The surface covered by this binder is a patch of loops and neighbouring strands on a DUF4177 domain-containing protein from Rufibacter. One loop presents a threonine and a phenylalanine side by side, with lysines, acidic residues and further aromatic rings nearby. The binder is a helical miniprotein of 94 residues. All structures and effects on binding described here are computed, and none has been tested by experiment.

Target sequence: MKKVLMALLFIFWLSNISFAQDQPAKRTEEYCDAFMWEKTFGKQFYMSVDFGNAQQKRGEKLLDTSGNPLEFISPIDALNYLNRQGWELVHVYVLREDKTDYRHYVMKRKVSVQN

Starting binder: SARRSPKLKALRKVVDRMVANGGKGDLEDVKDELLQEFDSKEALITAVKNALDEVEDAVKKYAKSKEDDAAEQLALYKKRAKVLEKMLKFLESQ

Co-folded model of the target and the binder:
Amino acid sequence: MKKVLMALLFIFWLSNISFAQDQPAKRTEEYCDAFMWEKTFGKQFYMSVDFGNAQQKRGEKLLDTSGNPLEFISPIDALNYLNRQGWELVHVYVLREDKTDYRHYVMKRKVSVQN
Amino acid sequence: SARRSPKLKALRKVVDRMVANGGKGDLEDVKDELLQEFDSKEALITAVKNALDEVEDAVKKYAKSKEDDAAEQLALYKKRAKVLEKMLKFLESQ
Repeated sequence: MKKVLMALLFIFWLSNISFAQDQPAKRTEEYCDAFMWEKTFGKQFYMSVDFGNAQQKRGEKLLDTSGNPLEFISPIDALNYLNRQGWELVHVYVLREDKTDYRHYVMKRKVSVQN
Repeated sequence: SARRSPKLKALRKVVDRMVANGGKGDLEDVKDELLQEFDSKEALITAVKNALDEVEDAVKKYAKSKEDDAAEQLALYKKRAKVLEKMLKFLESQ
């Protein structure tokens, strides 16, 4: 009688632990909008990425940890940089501003719920 | 190269020509030359502002750099900055 009750409580306890670990947090996706432009004095490109943060300035260059603008050898190099950060290309569109066509890259990635 | 904007190529050429000439040049003639490539004075002003921002970042970079050519690059970019500032002042005074 006592050994059967303890076995049932242990099984119940194990079931609750396994059940909690098997319910992953609900996942959502996040988006960003990137565009690149060529440097005037050099062959490299700058990239601006709009992450949807309220504090970002429009057209702000992506910076390295030292505060210097990141530079890319091509628009594809810039996209591959974002891909290494988990971003996947979803859509490309052209936005005309001040008689200039800007190519924009809409990217997405999965977000863990603990963010 | 074939992938570079004609507008940026023209702007780079004019700025570096003025740098080679001690920062001097006829700013009205420079404007007229650049407006053959740029669609408007406003588009040209935007390109000059973007170029100046790029050059100011380069000045900050090379001022901190320990690379062998850092002093030479710093001097070049400071000269480019002065030319671009002069061009911008002229264009905005029009």

In the starting model, binder helices 1, 3 and 4 gather around target Thr40 and Phe41. To one side, binder Asp53 and Asp57 form salt bridges with target Lys61.

Trial 1 makes p.Glu54Met in helix 3. The glutamate lies against target Lys39, Thr40 and Tyr46 and hydrogen-bonds to the backbone of Thr40 and Phe41. The mutation is predicted to be harmful. Methionine reaches target Lys39, Phe41 and Tyr46, but the hydrogen bonds disappear and the binder shifts: its Asp39 meets target Lys99, while its Leu11 and Leu84 lose contact. A thioether is probably a poor substitute for a carboxylate that accepts hydrogen bonds from the loop.

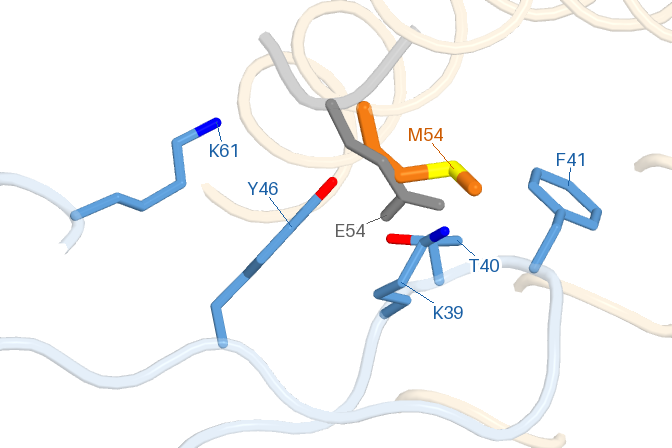
Binder p.Glu54Met near target Lys39, Thr40, Phe41, Tyr46 and Lys61, with the old side chain gray, the new one orange and target residues blue. Here and below, any dashes link polar atoms that lie close in one sampled model; a bond that most other predictions lack is treated as absent in the text.

In trial 2, p.Leu8Ile alters a helix 1 residue that rests on target Glu38. The prediction is essentially unchanged, so the starting sequence remains the best design so far. Isoleucine leans on target Thr40 instead, apparently trading one modest contact for another.

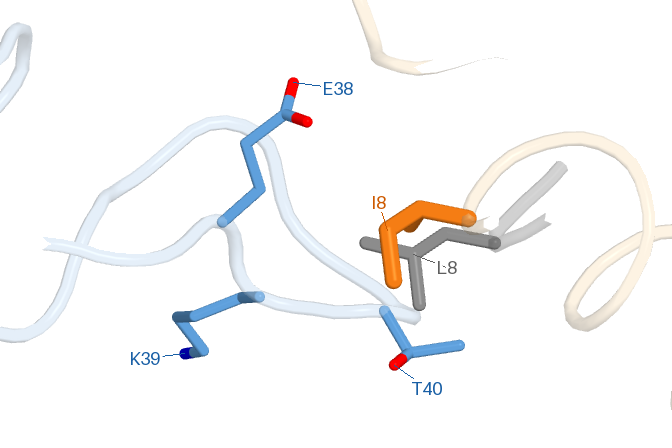
Binder p.Leu8Ile beside target Glu38, Lys39 and Thr40.

Trial 3 combines p.Leu8Phe, at that same contact with target Glu38, and p.Arg80Ala, at a helix 4 residue lying against target Phe41. The pair comes out behind in the prediction. Phenylalanine only grazes target Thr40, and alanine has no lasting contact. The binder moves, drawing its Leu11 off Thr40 and bringing its Lys7, Asp39 and Ala51 to target Thr100, Lys99 and Phe41, respectively. Either the bulkier ring or the thinner cover over Phe41 could be responsible.

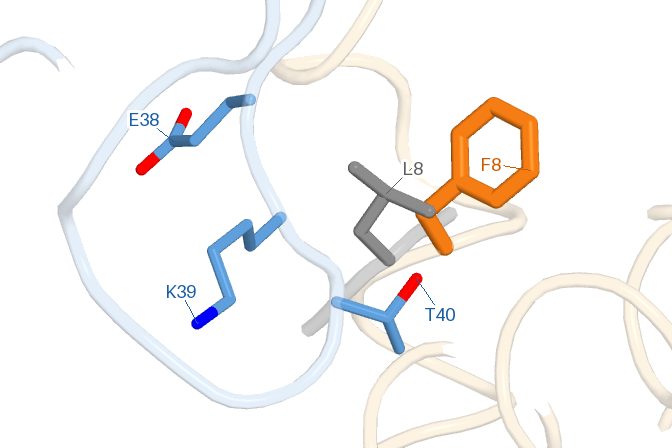
Binder p.Leu8Phe beside target Glu38, Lys39 and Thr40.

Trial 4 pairs p.Arg4Pro with p.Arg12Met. Arg4, in a loop, hydrogen-bonds to the backbone of target Gly42, while Arg12 lies along target Phe41. Together the mutations are predicted to be harmless, though no gain. Proline gives up the bond and just brushes target Glu38. Methionine keeps the Phe41 contact, suggesting that the hydrocarbon stem of arginine supplies much of what the ring needs.

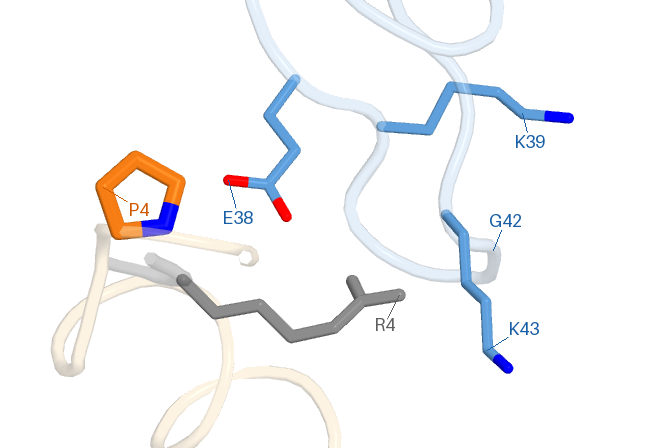
Binder p.Arg4Pro near target Glu38, Lys39, Gly42 and Lys43.

With p.Glu54Lys, trial 5 reverses the charge of the residue bonded to the backbone of target Thr40 and Phe41. A large predicted loss follows, and no reliable binding arrangement emerges. Lysine cannot accept hydrogen bonds from backbone amides, and it may also be repelled by target Lys39 and Lys61.

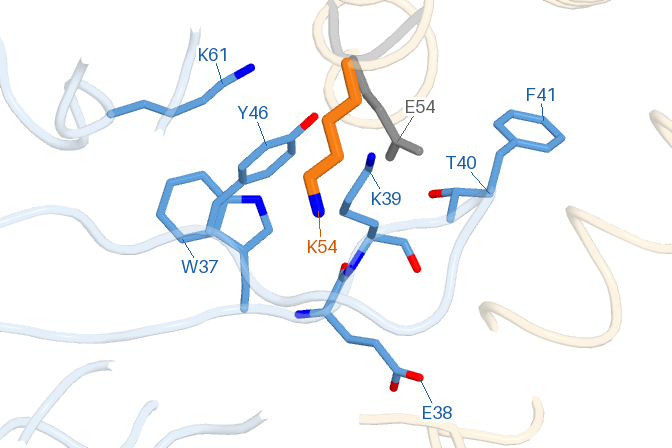
Binder p.Glu54Lys laid onto the earlier design's pose, with target Trp37, Glu38, Lys39, Thr40, Phe41, Tyr46 and Lys61.

Trial 6 introduces p.Asp39Tyr, at a loop residue that skims target Lys99, and p.Glu54Tyr, at the glutamate holding the Thr40–Phe41 backbone. This variant is expected to be a much weaker binder, and its placement is uncertain. The earlier trials make the missing glutamate the likelier cause, although the tyrosine at 39 may contribute.

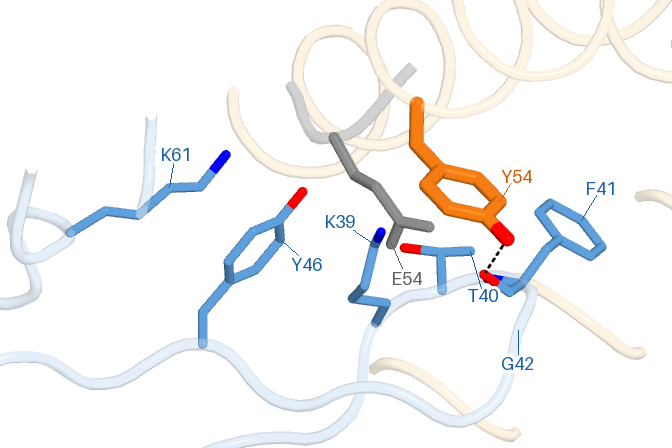
Binder p.Glu54Tyr among target Lys39, Thr40, Phe41, Gly42, Tyr46 and Lys61.

Trial 7 lengthens side chains near target Phe41 with p.Asp16Glu and p.Val55Ile. The aspartate hardly reaches the ring, whereas the valine sits against it. The variant comes out level in the prediction. Each new residue behaves like the old one, so there seems to be room for extra carbon but no reward for it.

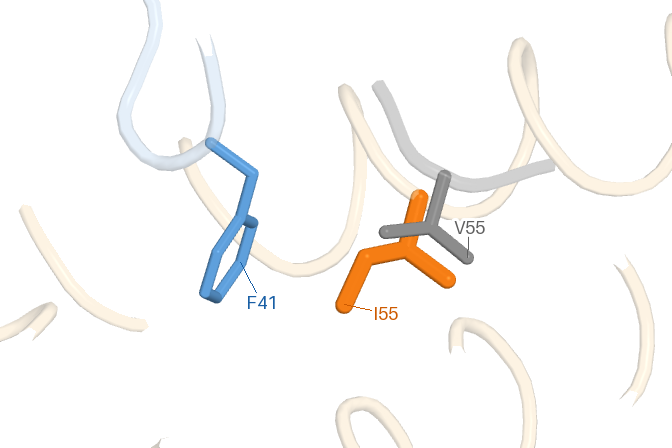
Binder p.Val55Ile with target Phe41.

In trial 8, p.Asp16Leu changes that marginal neighbour of target Phe41, and p.Glu54Ile replaces the glutamate bonded to the loop's backbone. The combination is predicted to be very harmful. The model settles on no dependable pose, plausibly because isoleucine leaves the backbone amides without a partner, though the mutations are not separated here.

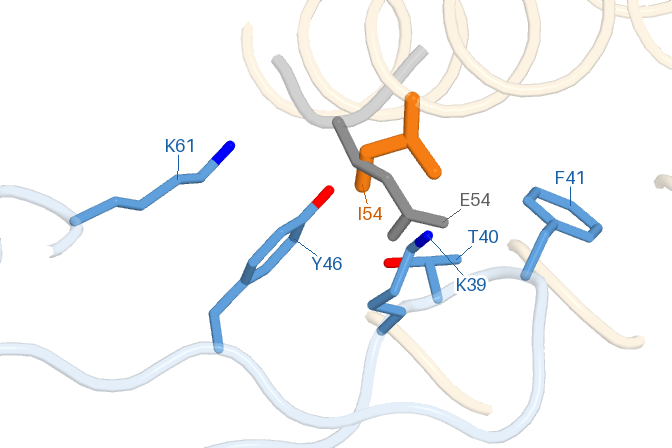
Binder p.Glu54Ile among target Lys39, Thr40, Phe41, Tyr46 and Lys61.

Trial 9 makes p.Arg12Asp and p.Ala51Leu, at residues touching target Phe41 and Thr40, respectively. It falls far behind in the prediction, with no trustworthy docking arrangement. Aspartate lacks the long stem that arginine and methionine lay on the ring, and leucine may crowd Thr40 where a methyl group fits. Either or both could explain the result.

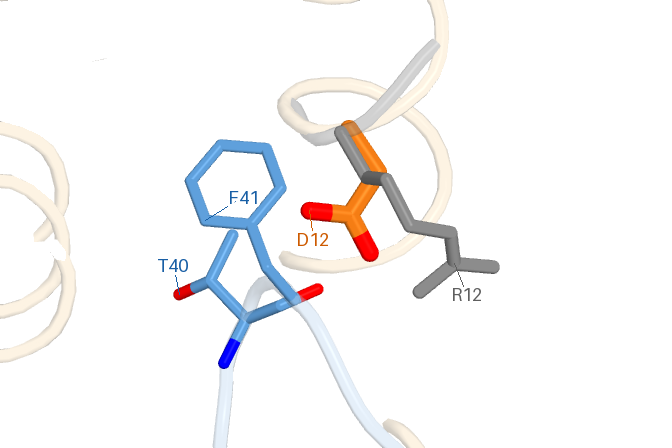
Binder p.Arg12Asp laid onto the earlier design's pose, with target Thr40 and Phe41.

Trial 10 tests p.Glu54Trp alone, putting an indole where the glutamate meets target Lys39, Thr40, Phe41 and Tyr46. The predicted loss is severe, and the binder cannot be placed with confidence. Added surface apparently does not compensate for the carboxylate, which every substitution tried here removes.

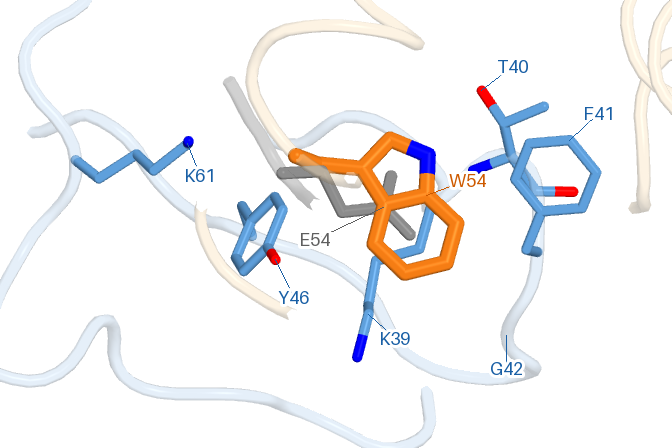
Binder p.Glu54Trp among target Lys39, Thr40, Phe41, Gly42, Tyr46 and Lys61.

Trial 11, p.Arg4Tyr, revisits the arginine bonded to the backbone of target Gly42. The change is predicted to be neutral. Tyrosine makes only glancing contact with target Glu38, while elsewhere binder Glu42 meets target Lys99. As in trial 4, the arginine's hydrogen bond looks dispensable.

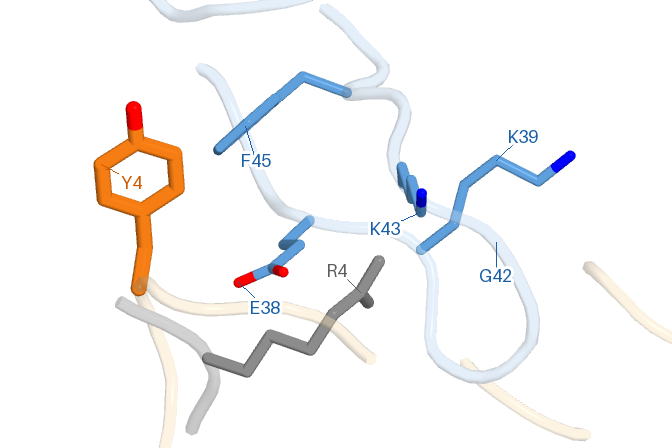
Binder p.Arg4Tyr near target Glu38, Lys39, Gly42, Lys43 and Phe45.

In trial 12, p.Tyr77Thr shortens a helix 4 residue that hydrogen-bonds to the backbone of target Phe41. The variant is expected to bind about as well as the best design so far. Threonine makes no persistent contact, implying that this bond matters much less than those from binder Glu54.

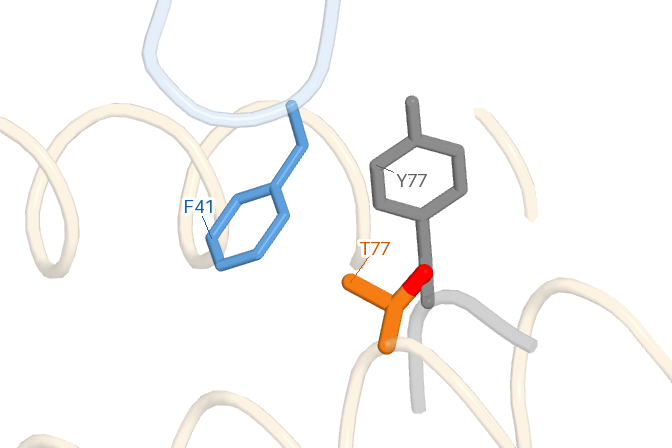
Binder p.Tyr77Thr with target Phe41.

Trial 13 uses p.Leu11Phe to enlarge a helix 1 side chain resting on target Thr40. Neither gain nor loss is predicted. Phenylalanine keeps the contact, so either hydrophobic shape seems adequate.

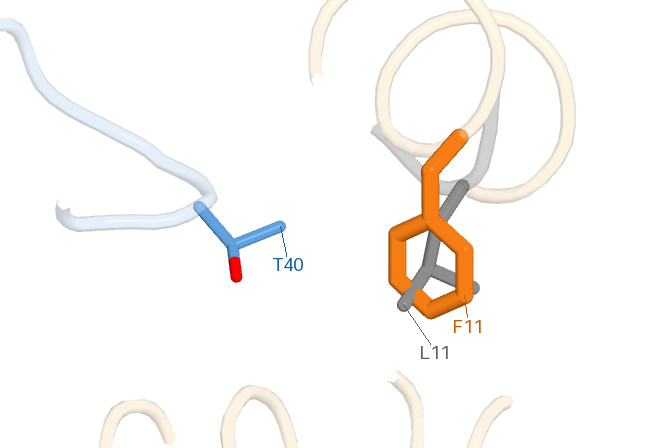
Binder p.Leu11Phe with target Thr40.

Trial 14 joins p.Asp16Met, at the fringe of target Phe41, with p.Glu37His, at a helix 2 residue with no regular target contact. The pair is predicted to be harmless, and the starting sequence is retained. Neither new residue engages the target, and binder Leu84 slips off Phe41 without evident cost. Tolerance of methionine at 16 also points toward position 54 as the trouble in trial 8.

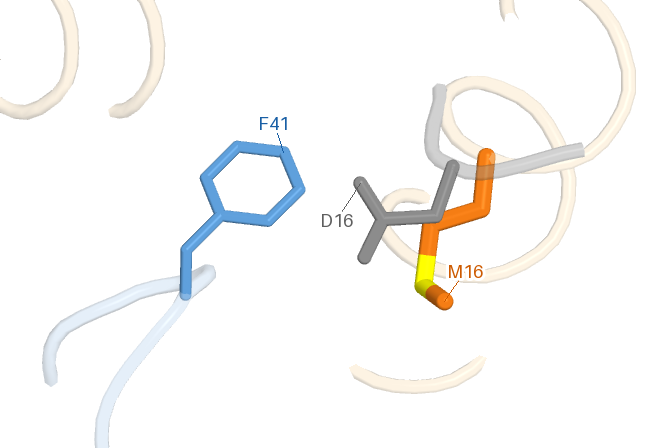
Binder p.Asp16Met with target Phe41.

Trial 15 makes p.Arg3His and p.Glu42Gly. Arg3 lightly brushes target Glu38, and Glu42, in helix 3, has no stable contact. This variant comes out ahead in the prediction and becomes the best design so far, carrying both mutations forward. Histidine still only brushes Glu38, while glycine comes just within reach of target Asp98 and Lys99. Binder Thr46 now rests on Asp98 and hydrogen-bonds to its backbone. Removing an acidic side chain may ease the approach to Asp98, but neither mutation is tested alone.

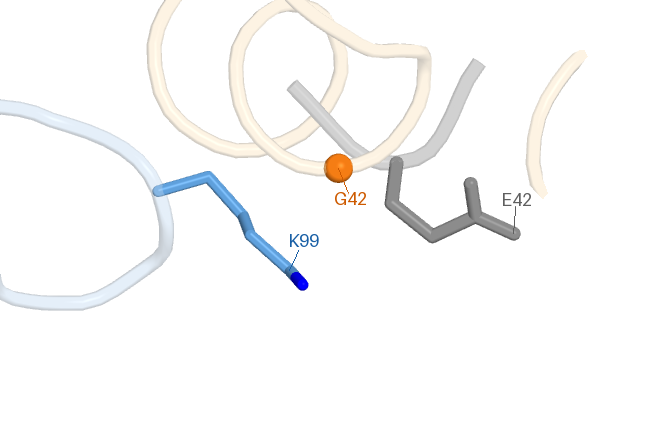
Binder p.Glu42Gly with target Lys99.

On this background, trial 16 adds p.Asp39Pro, at a loop residue that now has no consistent target contact. The result is a predicted gain, and the variant takes over as the best design so far. Proline lies against target Lys99, and binder Ser40 bonds to the backbone of target Asp98 as binder Thr46 lets go of that residue. The ring probably stiffens the binder's loop while offering a nonpolar face to the lysine's stem.

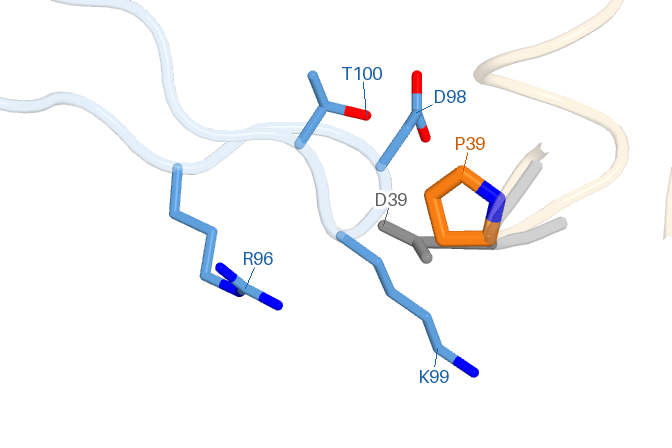
Binder p.Asp39Pro near target Arg96, Asp98, Lys99 and Thr100.

Trial 17 makes p.Pro6Lys in helix 1, where the proline does not engage the target. The prediction hardly moves, and the mutation is not kept. Lysine also stays clear of the target, consistent with a position outside the interface.

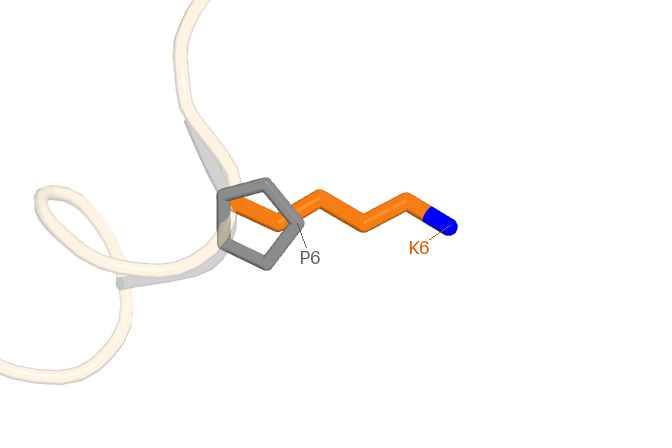
Binder p.Pro6Lys, with no target residue close enough to be drawn.

In trial 18, p.Pro39Gln replaces the proline resting on target Lys99. The variant is expected to be a weaker binder, so proline stays. Glutamine scarcely reaches Lys99, and the bond from binder Ser40 to target Asp98 disappears. Since both aspartate and uncharged glutamine trail proline, its shape and rigidity seem more important than removal of the charge.

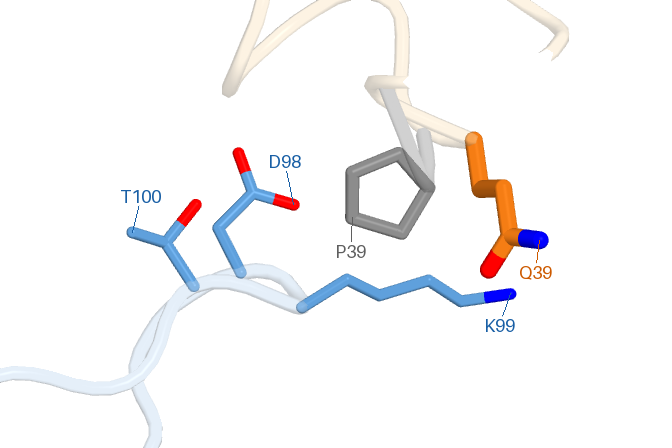
Binder p.Pro39Gln near target Asp98, Lys99 and Thr100.

The best design overall is that of trial 16, carrying p.Arg3His, p.Asp39Pro and p.Glu42Gly. It comes out far ahead of the start in the prediction, with a confidently modelled interface.

Final binder: SAHRSPKLKALRKVVDRMVANGGKGDLEDVKDELLQEFPSKGALITAVKNALDEVEDAVKKYAKSKEDDAAEQLALYKKRAKVLEKMLKFLESQ

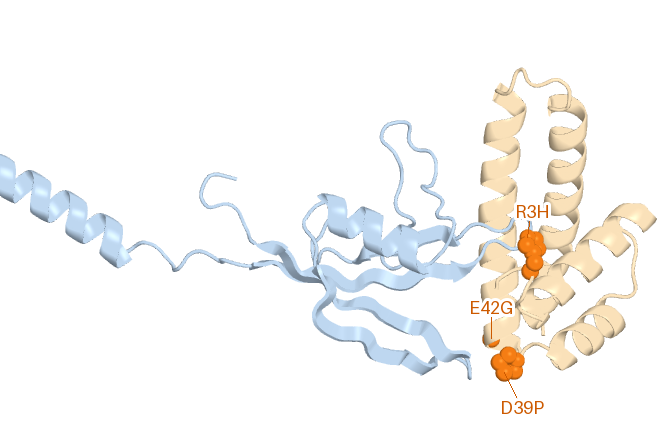
The whole final complex, with the target pale blue, the binder pale orange and side chains that differ from the start as orange spheres.

For this target, the predictions favor glutamate at binder position 54, bonded to the backbone of target Thr40 and Phe41. Hydrophobic, aromatic and basic replacements there are best avoided. Around it, binder Leu11 and Ala51 meet Thr40, and Arg12, Val15, Val55, Tyr77, Arg80 and Leu84 surround Phe41. These positions mostly supply nonpolar surface, and modest enlargement at 11 or 55 brings no predicted benefit. A long side chain at 12 with a small one at 51 is the safer choice, as is avoiding phenylalanine at 8 together with alanine at 80. Binder Asp53 and Asp57 keep their salt bridges to target Lys61, although their importance is untested.

The predicted gains come from the margins. They favor proline at binder position 39, which meets target Lys99 and appears to position binder Ser40 against target Asp98, along with the pairing of binder His3 and Gly42. In the final model, that histidine bonds to the backbone of target Gly42.